Interviewer: The target is the Hpt domain-containing protein from Cellvibrio polysaccharolyticus: MEMAMTLKSIMSGAKPTTAKKRSTMSVNTLDREVLTSLRLIMEEDFAALLNAWWQDAGEKMAQLHEAVRNDDHDAVRRTAHSLKGSGSNLGLLALNAVCQEIESTATSMNLASEATGHMLVNLQQSINASAQALQEETGVILIGANFSG

The starting minibinder is: MDEEDEEFSRLAKFFLKVLIMGNLLDEKEKQEFYEKKVRNVSKEQLEEIIDFMEENPDDLDDDFKKGLKEFKEYLLKRLEE

In silico complex, binder last:
């Protein structure tokens, strides 16, 4: 019984700390309380979790490029929604904001436009910045990540 | 400080690990992760987890609900074996 309420609070993002922590709205902010909680929950699997996110993010970027090539607005929306979900689970506040913008505008976007191309570059930069911030904060090596700085 | 509360906390953490990882892994990797995590879980504990999942409310995120459904299907299959 109580396990259901605990999981619901964690998995639904109902944890008030995340909402209260976003007061600064910084460019590449990590929610450190979410990450600390995940580290305690995941224990020895924490590094695997971050690497799974990194690989999934790369796959979702490929899916977005394909959706844009196919003029598939619903695929753009669904993929942005999925990236937002996994980002929320890891406390990737800046990435979530970018994904939310894409998700909410997907049906009205002109996918053939240069603005869409700039959107995809901006999203990739946000993913890379999130990966770099995760490595710096946690010490976990993300396999295949190569960042300047 | 009940022994029942300690066992429930351990099961909840285990359940959370599986669900969190399952949302990020492809189907093949997800099944391998499930198998690794339930390898040493007793049949009674599996039944307890399934009963717990049956009480989950509808206000959960769609991706999380999908993960719950997939894991529940895995557990039910495991119990038949």
């Amino acid at each position: 019984m109580e396990m259901a309420m605990t999981l619901k609070s964690i998995m639904s993002g109902a944890k008030p700390t995340t909402a209260k922590k976003r007061s600064t709205m910084s460019v590449n902010t990590l929610d450190r309380e979410v990450l600390t909680s995940l580290r305690l929950i995941m224990e020895e699997d924490f590094a695997a979790l971050l690497n799974a996110w990194w690989q999934d993010a790369g796959e979702k970027m490929a899916q977005l490029h394909e959706a844009v090539r196919n003029d598939d607005h619903d695929a753009v929306r669904r993929t942005a929604h999925s990236l937002k979900g996994s980002g929320s689970n890891l406390g990737l506040l800046a990435l979530n904001a970018v994904c939310q913008e894409i998700e909410s505008t997907a049906t009205s976007m002109n996918l053939a436009s240069e603005a869409t191309g700039h959107m995809l570059v901006n999203l990739q930069q946000s993913i890379n910045a999130s990966a770099q911030a995760l490595q710096e904060e946690t010490g976990v090596i993300l396999i295949g990540a190569n960042f300047s700085g | 400080m009940d022994e029942e509360d300690e066992e429930f906390s351990r099961l909840a953490k285990f359940f959370l690990k599986v669900l969190i990882m399952g949302n990020l892994l492809d189907e093949k990797e997800k099944q391998e992760f499930y198998e690794k995590k339930v390898r040493n879980v007793s049949k009674e504990q599996l039944e307890e987890i399934i009963d717990f999942m049956e009480e989950n409310p509808d206000d959960l995120d769609d991706d999380f609900k999908k993960g719950l459904k997939e894991f529940k299907e895995y557990l039910l299959k495991r119990l038949e074996e």

Designer: Every structure and binding outcome here is a computational prediction, not a measurement.

Interviewer: Is the F8->R variant an improvement over the starting binder?

Designer: No, it's predicted to be on par, so the parent sequence stays. F8, in the binder's first helix, packs against target M3, while arginine only grazes it. That aromatic contact seems dispensable.

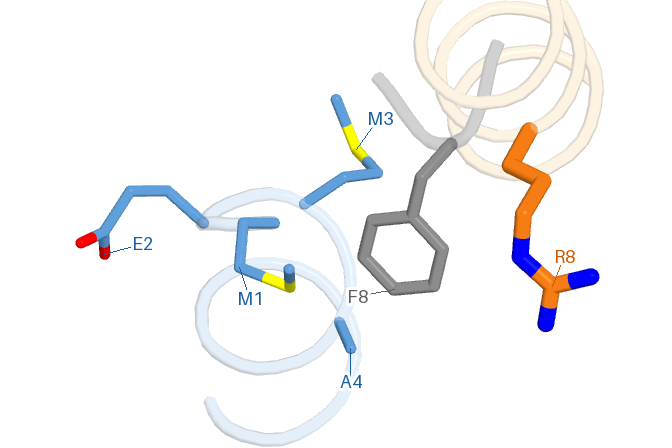
F8->R near target E2 and M3, with the old side chain gray, the new one orange and target residues blue. Dashes in these pictures mark polar contacts in a single prediction; the text follows the consensus of the predictions, so the two can differ.

Interviewer: Suppose someone swaps in A12->S/K17->Y/F52->Y. Would that be an upgrade?

Designer: No, a predicted downgrade, with no reliable binding pose. In the parent, first-helix K17 forms salt bridges with target E43, E44 and D45, which neutral tyrosine cannot replace. Binder A12 and F52 both sit by target L7, where added hydroxyls may be unwelcome. Any of the three could be responsible.

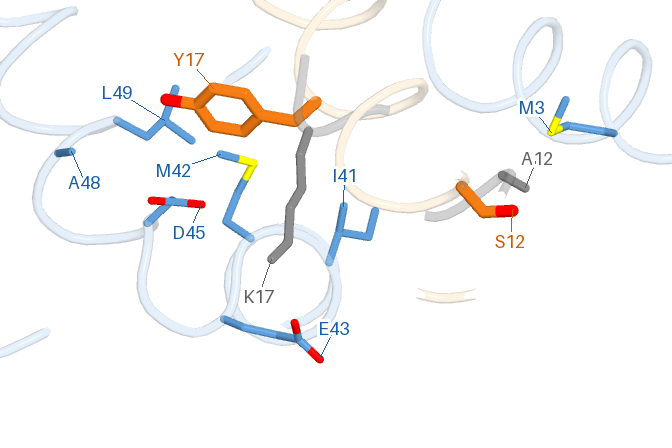
K17->Y and A12->S, overlaid on the parent's pose, near target M42, E43 and D45.

Interviewer: Does I20->L damage binding?

Designer: It doesn't; predicted binding improves, and this becomes the parent sequence. In the first helix, I20 rests on target M42 and L49, whereas leucine meets target N89, and binder L16 loses target L7. Those contacts don't explain the gain, though leucine generally suits a helix better than beta-branched isoleucine.

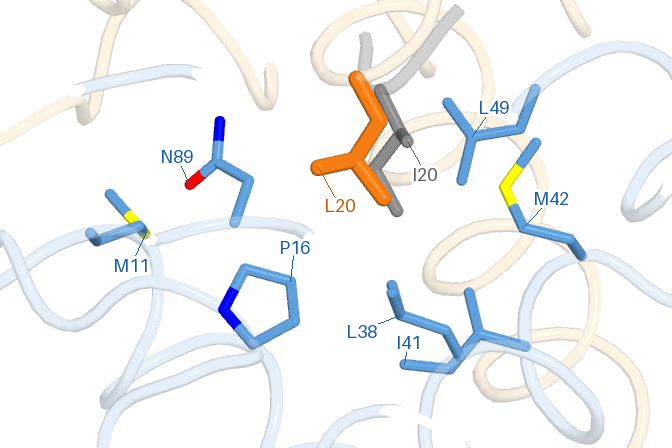
I20->L among target M42, L49 and N89.

Interviewer: Does K17->Y/L20->W/D61->N improve on that new parent?

Designer: No, it's a large predicted step backward, and the pose is uncertain. The binder gives up the charges pairing K17 with the target's acidic patch and loop residue D61 with target K15. Tryptophan may also be too bulky beside target N89.

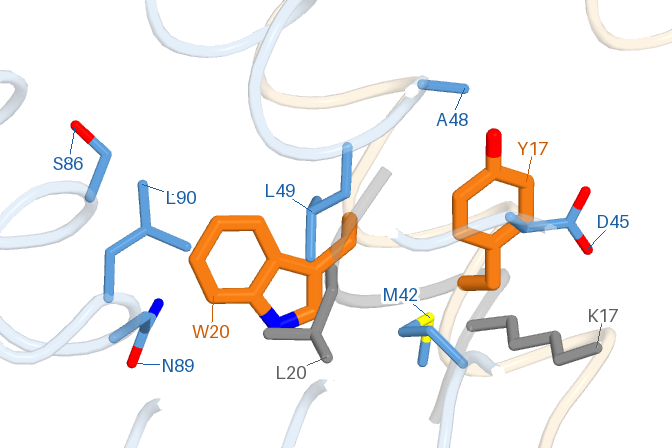
K17->Y and L20->W near target M42, D45, L49 and N89.

Interviewer: Would K13->L be an upgrade?

Designer: No, the prediction is a downgrade. This first-helix lysine trades its salt bridge with target E43 for leucine packing on target I41. Here, the hydrophobic contact apparently doesn't repay the lost charge pair.

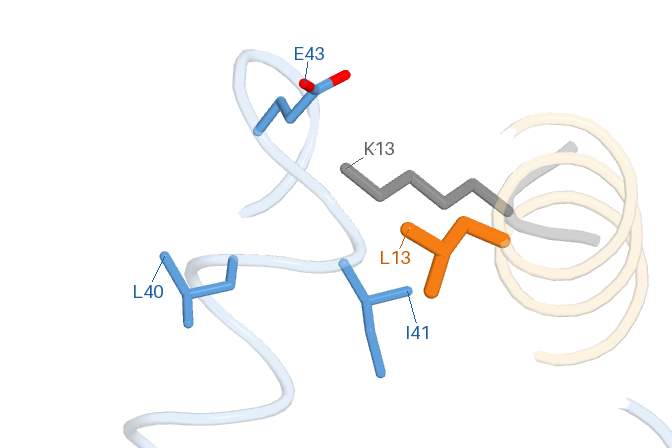
K13->L beside target L40, I41 and E43.

Interviewer: Assess whether L24->F/L25->H/L60->I hurts binding.

Designer: It does; predicted binding suffers badly, and no convincing pose emerges. In the parent, L24 ends the first helix against target A52, W53 and D56, neighboring L25 brushes target A52, and loop residue L60 lies on target M11. Rings or altered branching may fit these spots poorly, but the effects can't be separated.

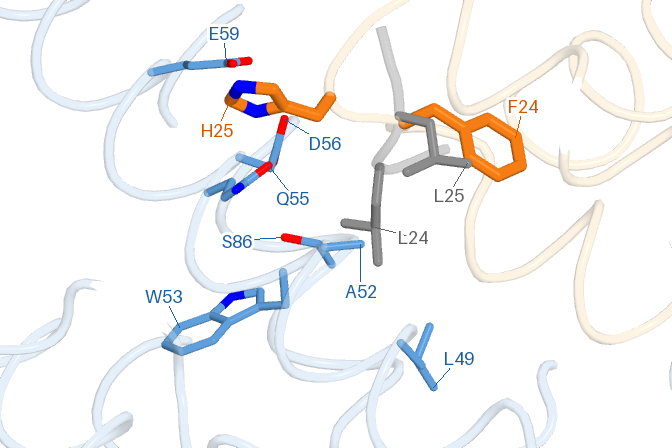
L24->F and L25->H, overlaid on the parent's pose, near target A52, W53 and D56.

Interviewer: Is F8->Y/L20->G/K37->E an improvement?

Designer: No, it's predicted to be far worse, without a dependable pose. Glycine removes the side chain touching target N89 and tends to loosen helices. K37, in the binder's second helix, pairs with target E44 and D45, which should repel glutamate. Both seem likelier causes than a hydroxyl added near target M3, though none is isolated.

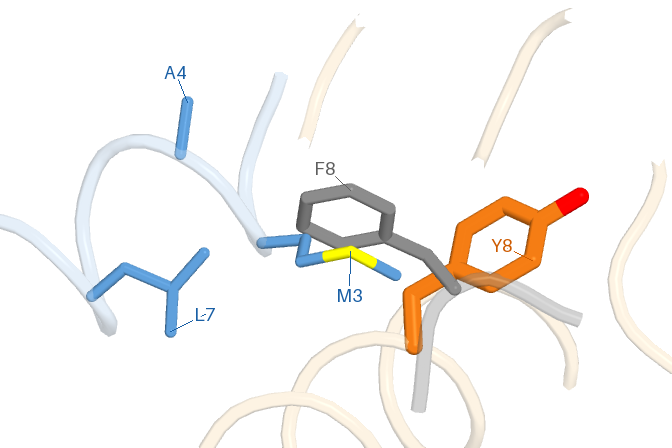
F8->Y near target M3, A4 and L7.

Interviewer: Suppose we swap in D59->Q. Is that an upgrade?

Designer: No, more of a wash in the predictions, so the parent stays. This binder loop aspartate has no lasting target contact, and glutamine only skims target M11 and S12. Binder L16 regains target L7, to no evident benefit.

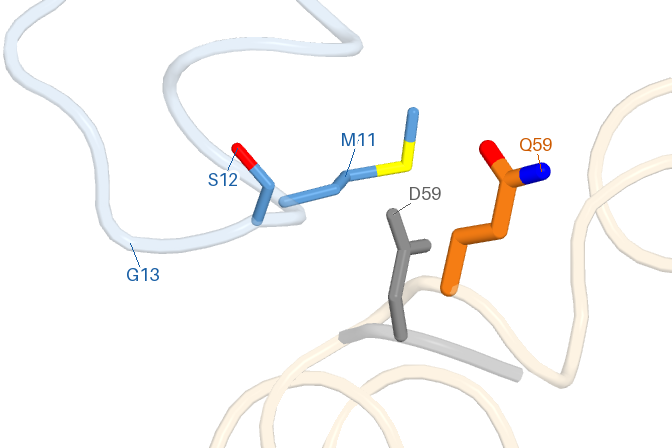
D59->Q near target M11, S12 and G13.

Interviewer: Does D26->K/L60->Y/D61->P damage binding?

Designer: It doesn't; modelled binding improves, and all three loop mutations carry forward. D26 has no stable target contact, but lysine there forms a salt bridge with target E59. Binder position 60 leaves target M11 and just reaches L7, while proline at 61 trades the salt bridge with target K15 for packing on M11. Better charge matching and a stiffer loop could both contribute.

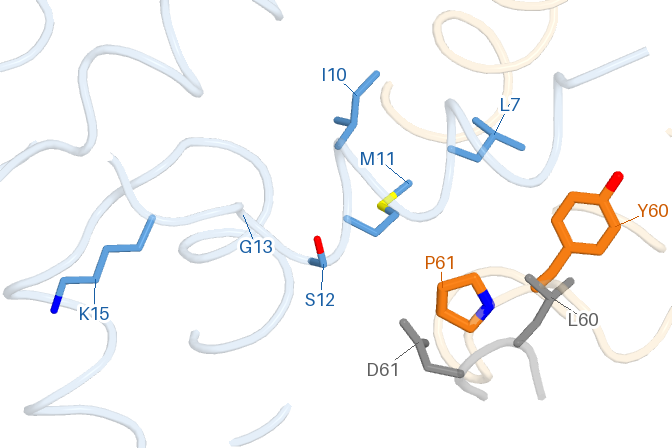
L60->Y and D61->P near target L7, M11 and K15.

Interviewer: Is S9->Y/D59->F/L68->M an improvement over that?

Designer: Yes, a predicted improvement, and it becomes the parent sequence. First-helix position 9 goes from no steady contact to packing on target S9 and I10. Binder D59 only brushes target K8, but F59 packs on target T6, S9 and I10 and hydrogen-bonds to T6 through the backbone. Position 68, in the fourth helix, makes no steady target contact either way.

The pose shifts, bringing binder A12, K17 and L20 onto target I10, I41 and L49 respectively, while binder F8 and L11 leave target M3. The two rings plausibly help by covering the target's first helix, but neither is tested alone.

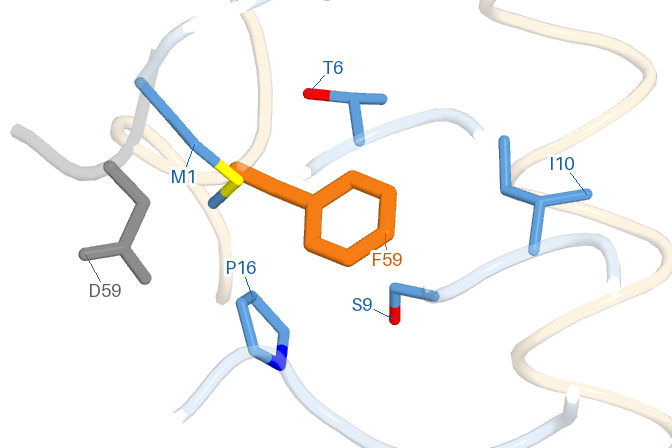
D59->F near target T6, S9 and I10, with the old binder overlaid on the new pose.

Interviewer: Would D58->Q be an upgrade?

Designer: No, a computed downgrade. This loop position only grazes the target, at M1 before and T6 after. However, neighboring binder F59 loses its hydrogen bond to T6, and binder Y9 and L20 lose target S9 and L49. Despite new salt bridges to target E43 and E44, the cost may come from disturbing the loop.

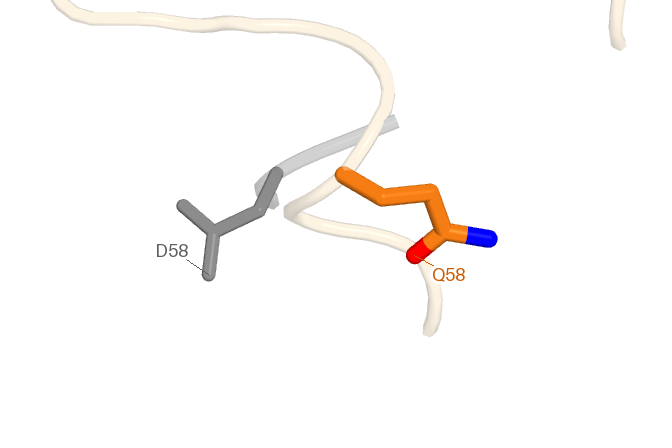
D58->Q, with the old binder overlaid on the new pose and no target residue close enough to draw.

Interviewer: Assess whether A12->Y/N23->M/L24->V harms binding.

Designer: It does; predicted binding suffers. Along the binder's first helix, A12 packs on target I10, whereas tyrosine merely brushes target L7. Methionine at 23 firms up a faint contact with target N89, but valine at 24 keeps only target A52 and W53, losing D56. The pose shifts, perhaps because position 12 has little room or valine is too short.

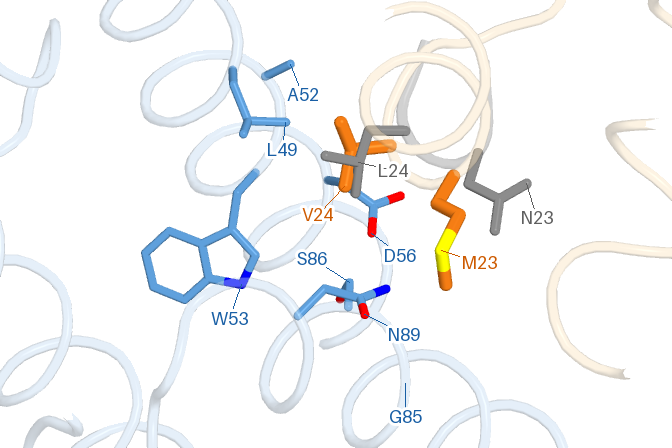
L24->V and N23->M near target A52, W53, D56 and N89.

Interviewer: Is K17->L/K26->R/F64->H an improvement?

Designer: No, it's a big step backward in the predictions. Leucine at 17 keeps target M42, but loses I41 and the E43 salt bridge and lies against charged D45. Arginine at 26 preserves the bridge to target E59. Fourth-helix F64 packs on target M3 and N89, while histidine meets M11 in a shifted pose. I suspect positions 17 and 64 most.

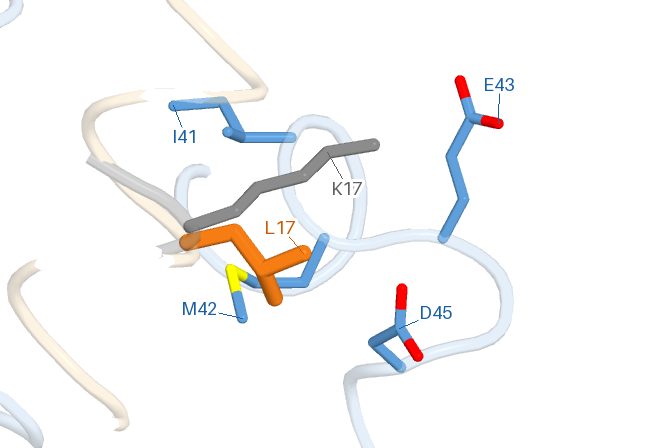
K17->L beside target I41, M42, E43 and D45.

Interviewer: Suppose the only swap is K17->D. An upgrade?

Designer: No, a predicted downgrade. Aspartate loses target I41 and the E43 salt bridge, and puts negative charge beside target D45. Binder K37 also loses its bridge to target E44. This single mutation suggests the site wants lysine's long, positive side chain, consistent with the tyrosine and leucine variants.

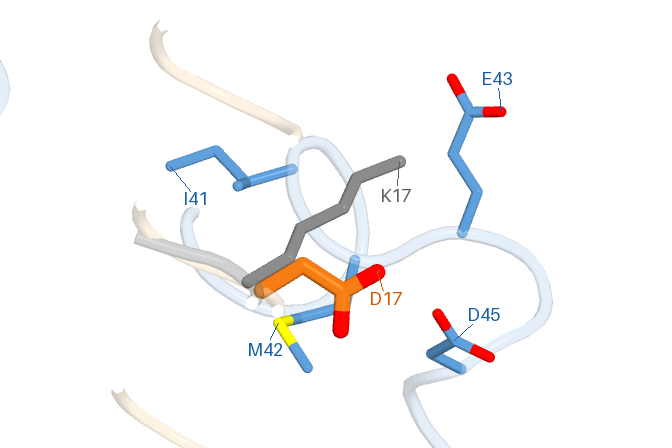
K17->D beside target I41, M42, E43 and D45.

Interviewer: Does R10->N/L24->V/G67->Q damage binding?

Designer: It does; modelled binding suffers. Binder positions 10 and 67 have no steady target contact before or after, while valine at 24 again misses target D56. The pose moves, and binder A12 and K17 leave target I10 and I41. Both valine variants point toward keeping leucine, although indirect effects of the other mutations remain possible.

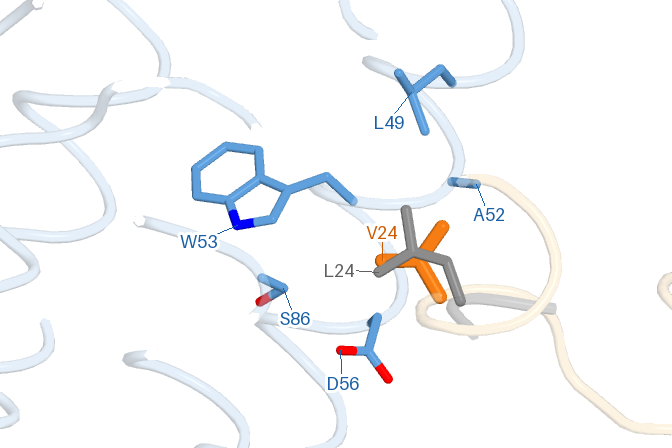
L24->V near target A52, W53 and D56.

Interviewer: Does M1->I/K37->Q/P61->Q improve on the parent?

Designer: No, it's a predicted step backward. The binder's first residue loses a faint touch on target G13. Glutamine at 37 gives up the salt bridges to target E44 and D45, barely reaching D45. Binder position 61 moves from target M1 and M3 to S12 as the pose shifts. The lost charge is a plausible cause, but isn't isolated.

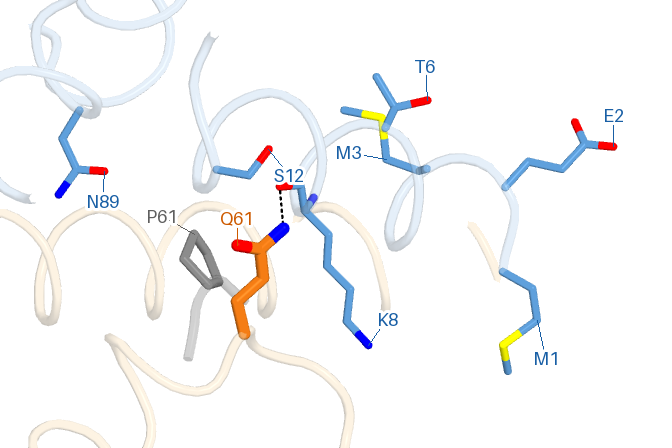
P61->Q near target M1, M3 and S12.

Interviewer: Would swapping in F8->E/F33->Y/P61->W be an upgrade?

Designer: No, it's predicted to be a wash, so the parent stays. Binder position 8 gains contact with target M3. Second-helix F33 packs on target D45, and tyrosine adds a hydrogen bond to it. Tryptophan at 61 leaves target M1 and M3 for K8 and M11. In the shifted pose, binder Y9, K17 and L20 lose target S9, I41 and L49, so gains and losses may cancel.

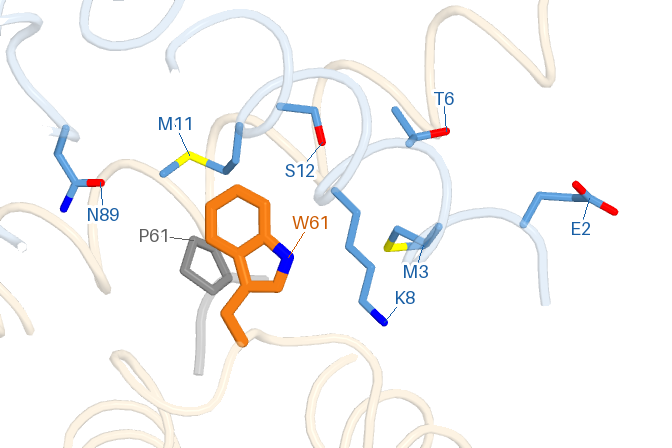
P61->W near target M3, K8 and M11.

Interviewer: Which design comes out best overall?

Designer: The one carrying S9->Y/I20->L/D26->K/D59->F/L60->Y/D61->P/L68->M, with a confidently modelled interface and far better predicted binding than the start: MDEEDEEFYRLAKFFLKVLLMGNLLKEKEKQEFYEKKVRNVSKEQLEEIIDFMEENPDFYPDDFKKGMKEFKEYLLKRLEE

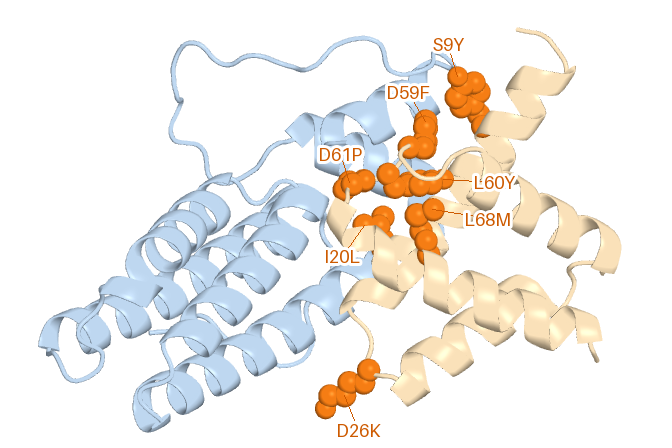
The final complex, with the target pale blue, the binder pale orange and side chains that differ from the start as orange spheres.

Interviewer: What does this target want from a binder?

Designer: The predictions favor a hydrophobic helix face bordered by positive charges. Binder L16, L20, M21 and L24 cover a surface including target I10, I41, M42, L49 and W53, with leucine preferred to isoleucine at 20. Binder K17 pairs with target E43, K37 with E44 and D45, and K26 with E59. Binder K13 also looks worth keeping, though it finally packs on target I10 and I41 without its salt bridge.

At the target's first helix, the favored design places aromatic Y9 and F59 and small A12 against target I10. Binder Y60 meets target T6, and P61 and F64 cover target M3. Many of these preferences rest on combined mutations, so they are less certain individually.

The predictions argue against acidic or neutral replacements at binder 17 and 37, leucine at 13 and glutamine at 58. More tentatively, they discourage glycine or tryptophan at 20, valine or phenylalanine at 24, and histidine at 64. Position 8 looks tolerant, and an added salt bridge or hydrogen bond may bring no benefit when packing is lost elsewhere.